# A nanobody against the strands and loops of Staphostatin B

A phenylalanine offers its ring from one strand of Staphostatin B, a protease inhibitor from Staphylococcus. Around it lies the site for this nanobody, a mix of hydrophobic side chains, acidic groups and accessible backbone.

Target sequence: MDKININVKYLESLSKAEEELLNHFKGEWISQDDSLSVNIRILFAEPSDLEDIYDIKTISTTDNELTLSQTSTQDFVVCLKKKDLQHISYEVMDIEGIGSSKPYLLEKG

Starting nanobody: QVQLQESGGGLVQPGGSLRLSCIASGRGLNKYNIGWFRQVPGKERTFVSGILVKLGVDYYVNSVKGRFTISRDRAKNTVYLQMNSLKPEDTAVYYCAAGFSTLKYEYWGQGTQVTVSS

All structures here are predicted, and every effect on binding is a computed judgment of the modelled interface rather than a measurement. Residues are numbered sequentially along each chain, not by an antibody scheme.

The phenylalanine is target F76. At the start, binder L52 and Y59 in CDR2 and T102 in CDR3 rest against it, while framework residues Y60, N62 and K65 hydrogen-bond along target G97 to S101. Each step edits the current lead, initially the starting nanobody, and is compared with it. Edits always refer to the binder and carry forward only when they produce a new lead.

## CDR2 and the face around target F76

Step 1. What happens when L55I and Y59A in CDR2 join T102Q in CDR3?

Result: Predicted binding is reduced. Binder I55 keeps the packing on target V92 and the backbone hydrogen bond to Y90, and adds contact with F76. Binder Q102 lies against target D75 and F76. Alanine at 59, however, gives up the tyrosine's packing and its hydrogen bonds to target D94 and G99. That loss is a plausible cause, though the edits are not separated.

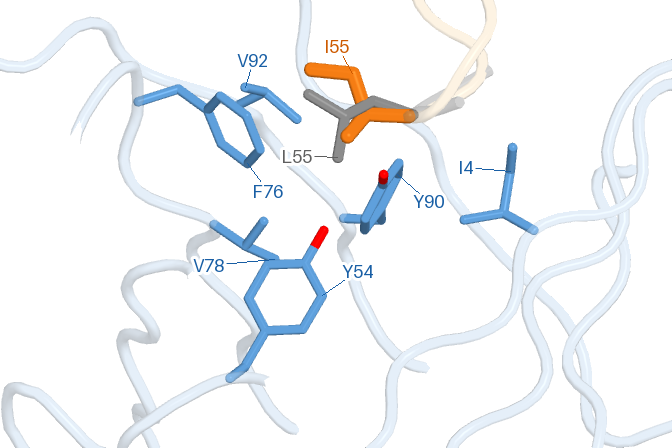
L55I is shown with target F76, Y90 and V92, with the old side chain gray, the new one orange and target residues blue. The close-ups each come from a single predicted structure, whose polar contacts are dashed; a bond that most other predictions lack is treated as absent in the text.

Step 2. What does L52I do in CDR2?

Result: Predicted binding is essentially unchanged, and the lead stays. Isoleucine meets target F76 just as leucine does. A salt bridge appears between binder K65 and target E91 without evident benefit.

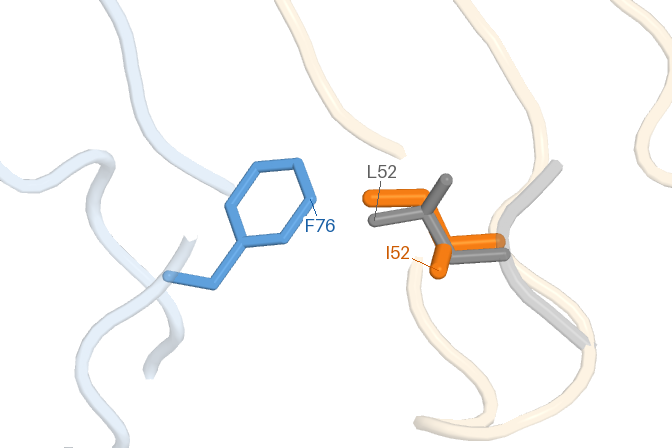
L52I is shown beside target F76.

Step 3. How does L52F fare at the same position?

Result: Predicted affinity holds about level, so the edit is not kept. The ring rests on target F76 and finds no new partner. This spot seems to accept several hydrophobic shapes without rewarding extra size.

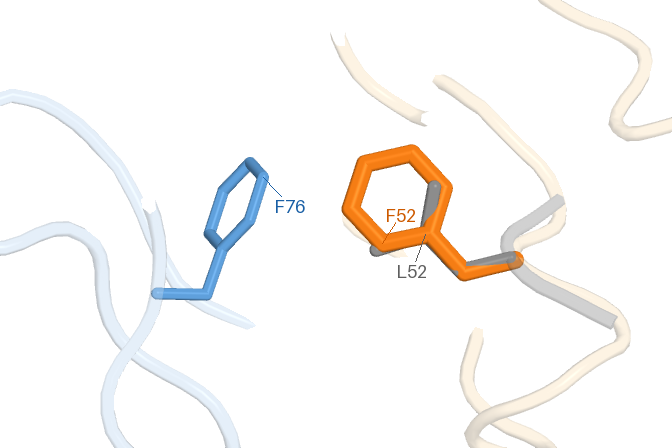
Target F76 is drawn with L52F.

Step 4. What follows from K54R, L55V and G56P, neighbors in CDR2?

Result: Predicted affinity falls sharply. The complex cannot be modelled reliably, so the new contacts are unknown. In the lead, binder K54 and G56 only graze the target, while L55 sits on target V92. Valine shortens that side chain and proline restricts the backbone, either of which could disturb the loop.

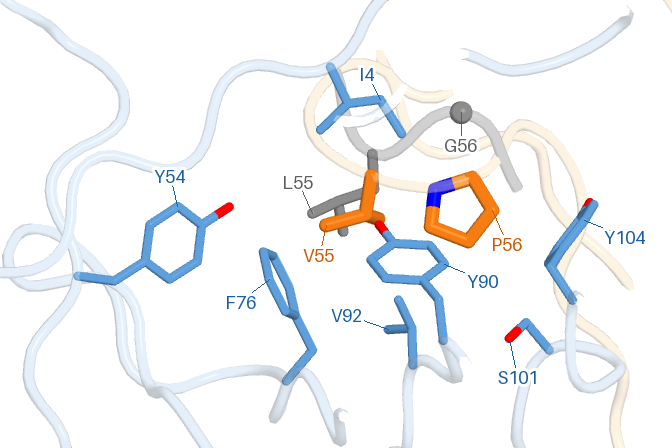
L55V and G56P are shown with target I4, F76, Y90, V92 and Y104.

Step 5. What is the effect of G56F alone?

Result: Predicted binding is greatly reduced. Glycine only brushes target I4, L36 and Y104, whereas phenylalanine presses against D2, I4 and L36. Binder T102 gains a hydrogen bond to target D75, but binder D58 loses its backbone hydrogen bond to target Y104. The ring may be pushing CDR2 out of position.

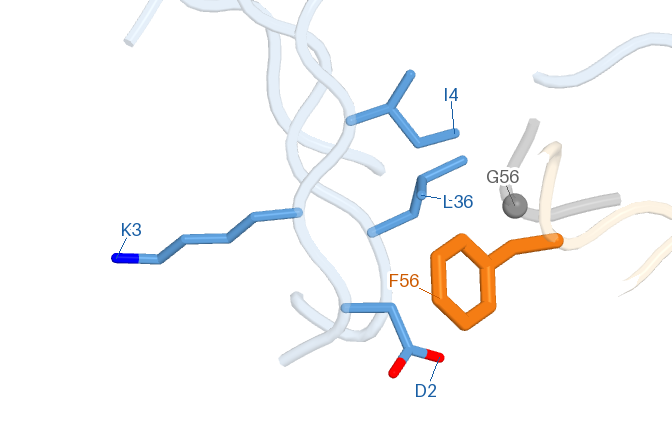
G56F is shown near target D2, I4 and L36.

Step 6. How does the design respond to L55F, one position earlier?

Result: Predicted binding is improved, and L55F enters the current lead. Phenylalanine retains the leucine's contact with target V92 and its backbone hydrogen bond to Y90, and also reaches Y54, F76 and V78. A broad ring probably covers this hydrophobic patch more fully. Elsewhere, binder R72 gains a salt bridge with target D2, and binder N62 another hydrogen bond to the backbone of target I98.

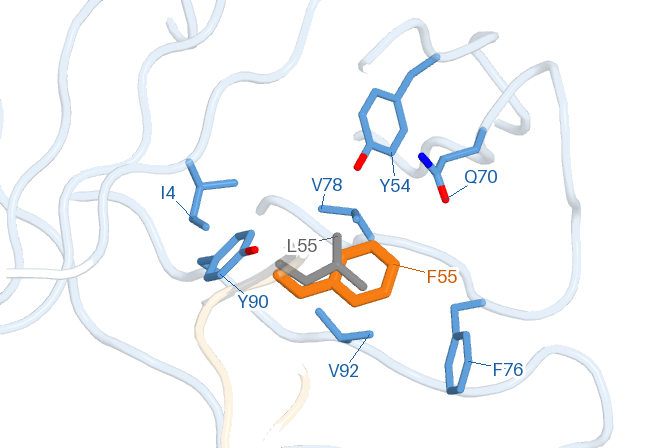
L55F is shown among target Y54, F76, V78, Y90 and V92.

## CDR2 from target D2 across to D94

Step 7. What do L52I, F55I and Y59F do together?

Result: There is a steep fall in predicted affinity, and no dependable placement of the binder. L52I is neutral alone in step 2, so suspicion rests on the other edits. One removes the ring from the target's hydrophobic patch, and the other removes the hydroxyl available to bond with target D94.

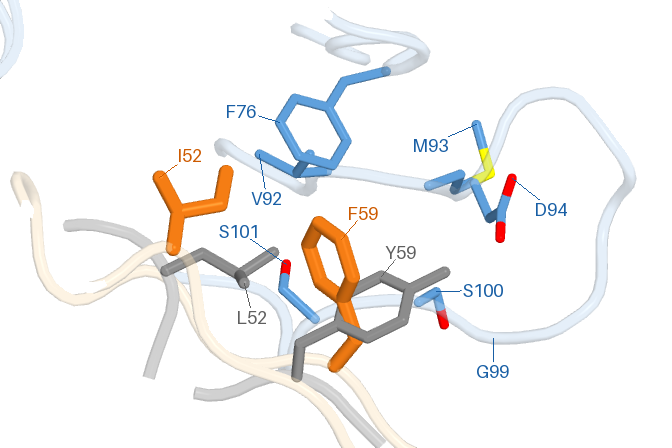
Y59F and L52I are shown with target F76, D94, G99 and S100.

Step 8. What comes of G56D in CDR2 with T102L and L103T in CDR3?

Result: Predicted binding is reduced. Binder D56 lies against target I4 and L36 and brings its negative charge close to target D2, whose salt bridge with binder R72 disappears. Binder L102 keeps the contact with target F76, but T103 loses the leucine's hold on target D75. Charge repulsion may contribute, although the CDR3 edits could share the cost.

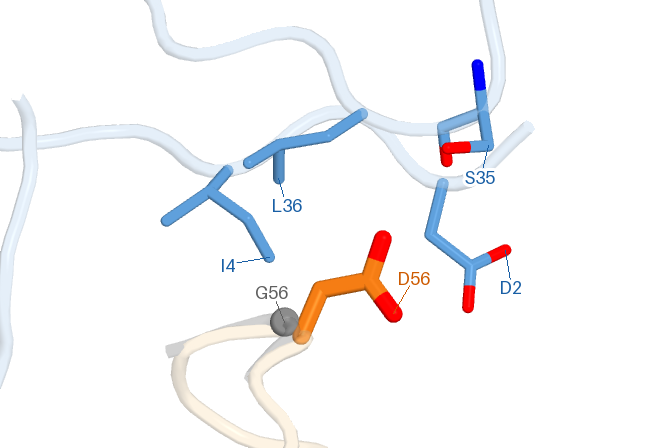
G56D is shown beside target D2, I4 and L36.

Step 9. How does a positive charge, G56R, fare there?

Result: Predicted affinity falls. Arginine lies against target D2, I4 and L36 without forming a salt bridge, and binder R72 again loses its own bridge to D2. Since phenylalanine also does poorly, the likelier issue is limited room, or a backbone shape that suits glycine, rather than charge.

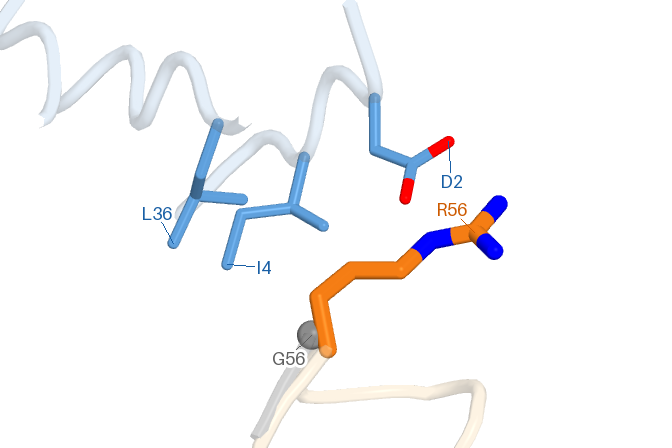
Target D2, I4 and L36 are drawn with G56R.

Step 10. What happens with F55I, Y59K and L103I?

Result: Predicted binding is severely reduced, and the binder's position becomes too uncertain to read contacts. The lead's rings at 55 and 59 both touch target F76, and both are removed, while the residue facing target D75 changes shape. The separate effects cannot be assigned.

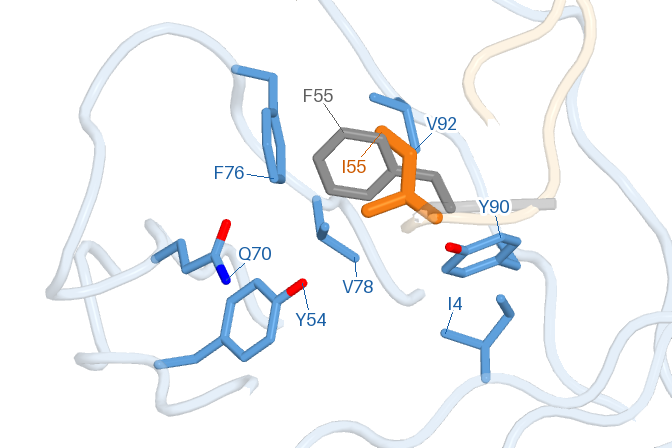
F55I is shown with target Y54, F76, V78 and V92.

Step 11. How do G56S, Y59L and L103V play out?

Result: Predicted affinity falls. Binder S56 hydrogen-bonds to target D2, but L59 touches only S100 and S101, giving up F76 and D94. Binder V103 leaves target D75 and just grazes E96. Binder N62 loses its hydrogen bonds to target G97 and I98. New contacts, from binder F47 to target I98 and binder T102 to target D94, apparently do not compensate.

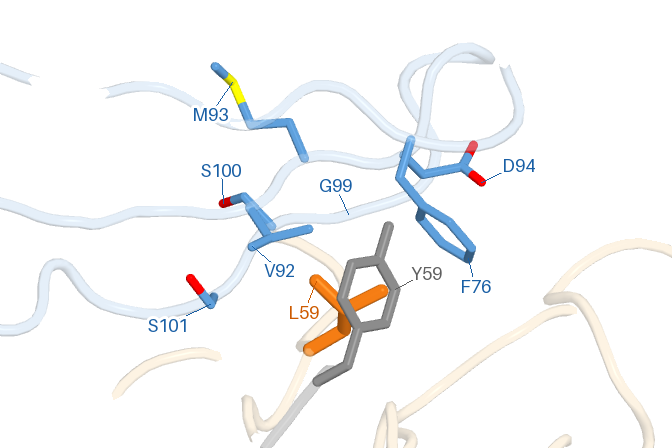
Y59L is shown with target F76, D94, S100 and S101.

Step 12. What is the outcome of F55H, G56L and Y59R?

Result: Predicted binding is reduced by a wide margin, with no trustworthy model of the complex. The edits make the ring at 55 more polar, add bulk at 56 and replace the tyrosine at 59 with a flexible, charged chain. Any of these might unsettle CDR2.

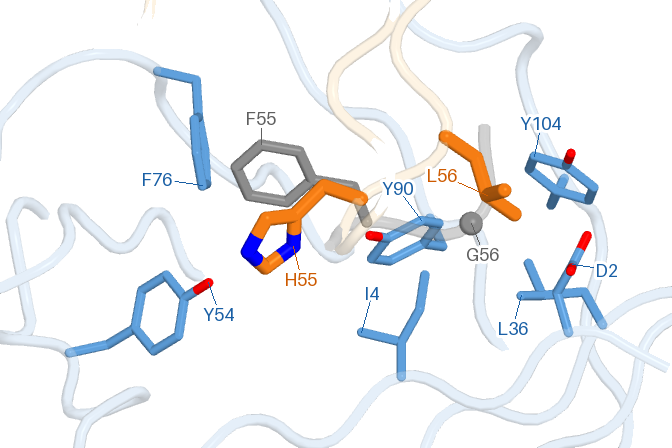
F55H and G56L are shown with target I4, L36, Y54 and F76.

## CDR1 and the flanks of CDR3

Step 13. What do I34L in CDR1 and F100G and Y105P in CDR3 do?

Result: Predicted affinity rises, and all three edits join the current lead. None of these positions makes lasting contact with the target, before or after. Binder Y59 extends its packing to target V92 and S101, while binder T102 comes away from target F76. A change in loop shape is possible, but the contacts do not clearly explain the gain, and no single edit can take the credit.

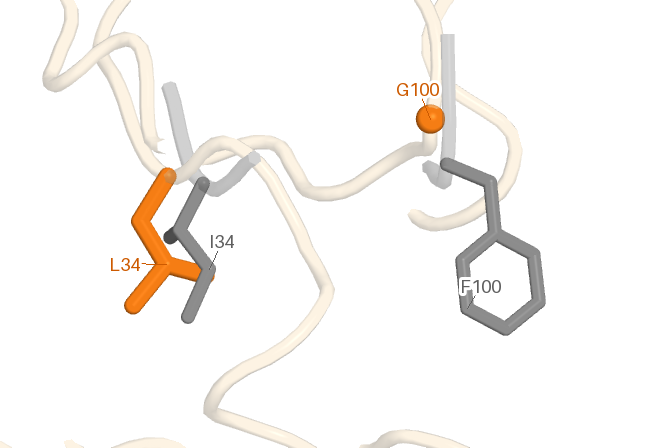
I34L and F100G are shown, with no target residue near enough to draw.

Step 14. What about N33D, next door in CDR1?

Result: Predicted binding is about unchanged, and the edit is left behind. Neither residue has a steady partner on the target, which may be why the new charge matters little. Binder L103 gains contact with target F76, while binder N62 loses a hydrogen bond to target I98.

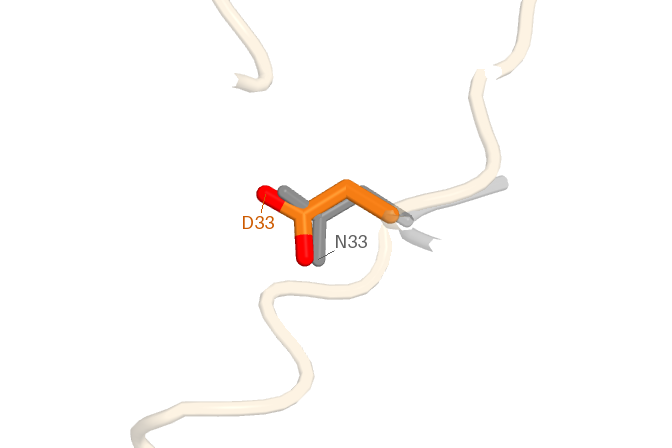
N33D is shown without target residues, as none lies close enough.

## CDR2 and CDR3 along target Y90 to Y104

Step 15. How does V57W in CDR2 affect the design?

Result: Predicted affinity falls a long way, and no reliable binding arrangement emerges. Valine nestles among target Y90, V92, S101 and Y104. Tryptophan is probably too large for a space that is already enclosed.

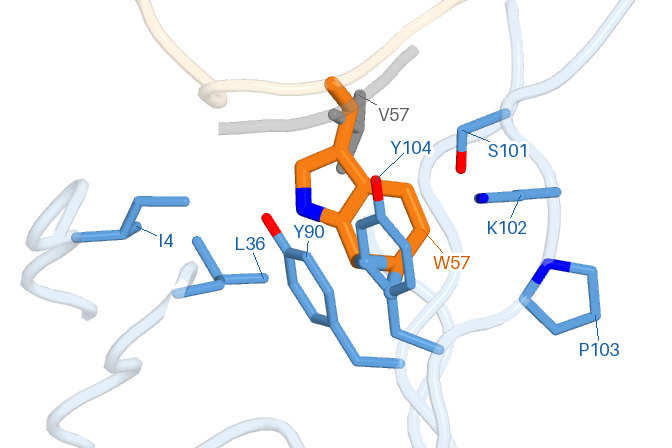
V57W is shown with target Y90, S101 and Y104.

Step 16. What follows from L52N, F55M and Y59F?

Result: Predicted binding is much reduced. Binder N52 hardly reaches target F76. Binder M55 keeps target F76, V92 and the backbone bond to Y90, but loses Y54 and V78. Binder F59 preserves most of the tyrosine's packing, yet no longer hydrogen-bonds to target D94 or G99. Each edit gives something up, so the missing hydroxyl cannot be singled out.

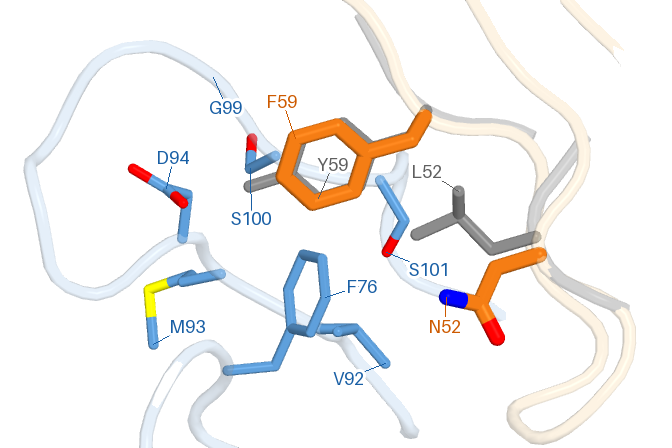
Y59F and L52N are shown with target F76, V92, D94 and G99.

Step 17. What does G56Y do in this lead?

Result: Predicted affinity falls. Like phenylalanine and arginine, tyrosine leans on target D2, I4 and L36, and binder K54 gains a hydrogen bond to target Q70. The added contact again brings no benefit, consistent with a position best suited to glycine.

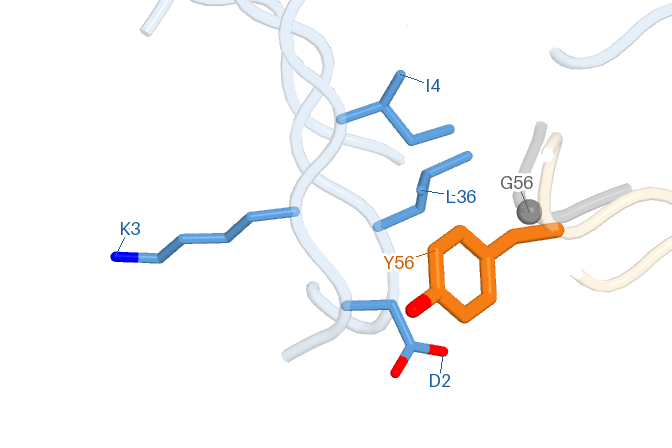
G56Y is shown beside target D2, I4 and L36.

Step 18. What is the effect of Y59K by itself?

Result: Predicted binding is drastically reduced, and the binder cannot be placed with confidence. Tyrosine lies against target F76, V92, M93 and G99 to S101, and hydrogen-bonds to D94 and G99. Lysine could in principle pair with D94, but probably cannot replace a rigid ring tipped with a hydroxyl.

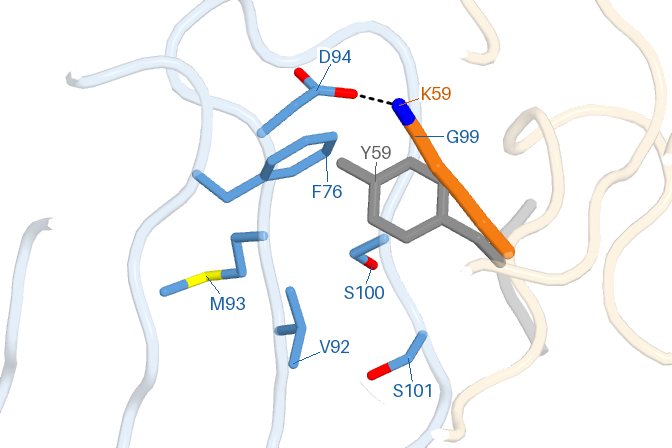
Y59K is shown with target F76, V92, M93, D94 and G99.

Step 19. How does L103F in CDR3 fare?

Result: Predicted binding is improved, and L103F is kept. In the lead, leucine no longer has a steady target contact, whereas phenylalanine reaches target F76, D94 and I98. Binder V61 also settles on target I98 and binder T102 returns to target F76, although binder N62 loses a hydrogen bond to I98. The ring seems to span a gap between the target's strand and loop.

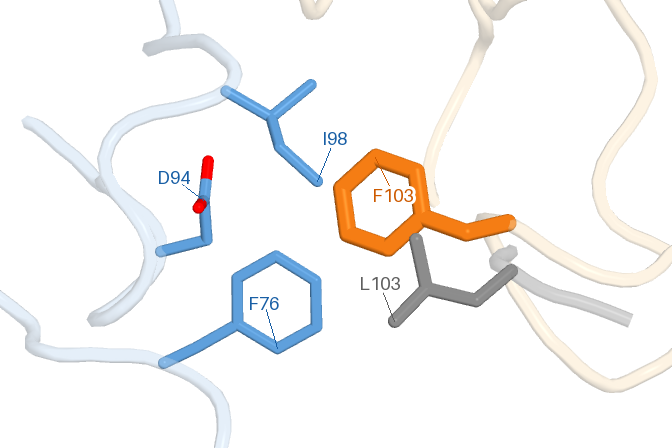
L103F is shown with target F76, D94 and I98.

## The whole interface

The best design is the lead from step 19, carrying I34L, L55F, F100G, L103F and Y105P. Its predicted binding is greatly improved over the start, and its interface is modelled with confidence.

Final nanobody: QVQLQESGGGLVQPGGSLRLSCIASGRGLNKYNLGWFRQVPGKERTFVSGILVKFGVDYYVNSVKGRFTISRDRAKNTVYLQMNSLKPEDTAVYYCAAGGSTFKPEYWGQGTQVTVSS

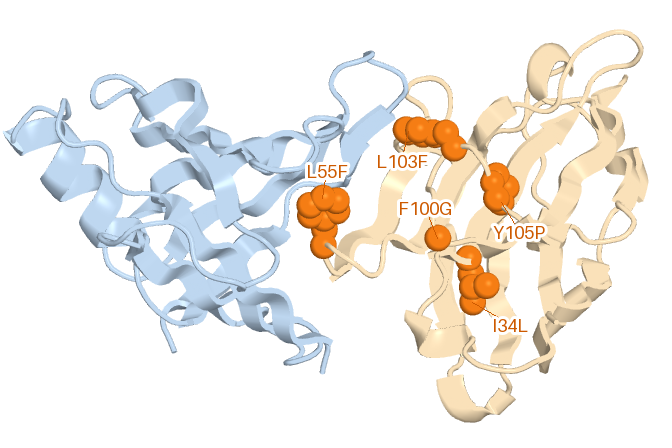
The final complex is shown with the target pale blue, the binder pale orange and side chains that differ from the start as orange spheres.

## What Staphostatin B asks of a binder

The predictions favor surrounding target F76 with hydrophobic side chains. Phenylalanine at binder 55 also covers target V78 and V92, and phenylalanine at 103 links F76 to I98. Leucine, isoleucine and phenylalanine serve about equally at binder 52. Position 59 is best left as tyrosine, which combines broad packing with hydrogen bonds to target D94 and G99. Every design replacing it fares worse, though only lysine is tested alone.

The favored design also keeps its polar contacts. Binder F55 and D58 make backbone hydrogen bonds with target Y90 and Y104, and binder Y60, N62 and K65 bond along target G97 to S101. Binder K54 and R74 form salt bridges with target D52 and D2. The value of these individual bonds is untested, and binder L34, G100 and P105 are supported only as a set.

Size has to match the space. The predictions favor glycine at binder 56 and a compact valine at 57. They argue against a large side chain at either position, even one that adds contact, and against giving up the rings at 55 and 59.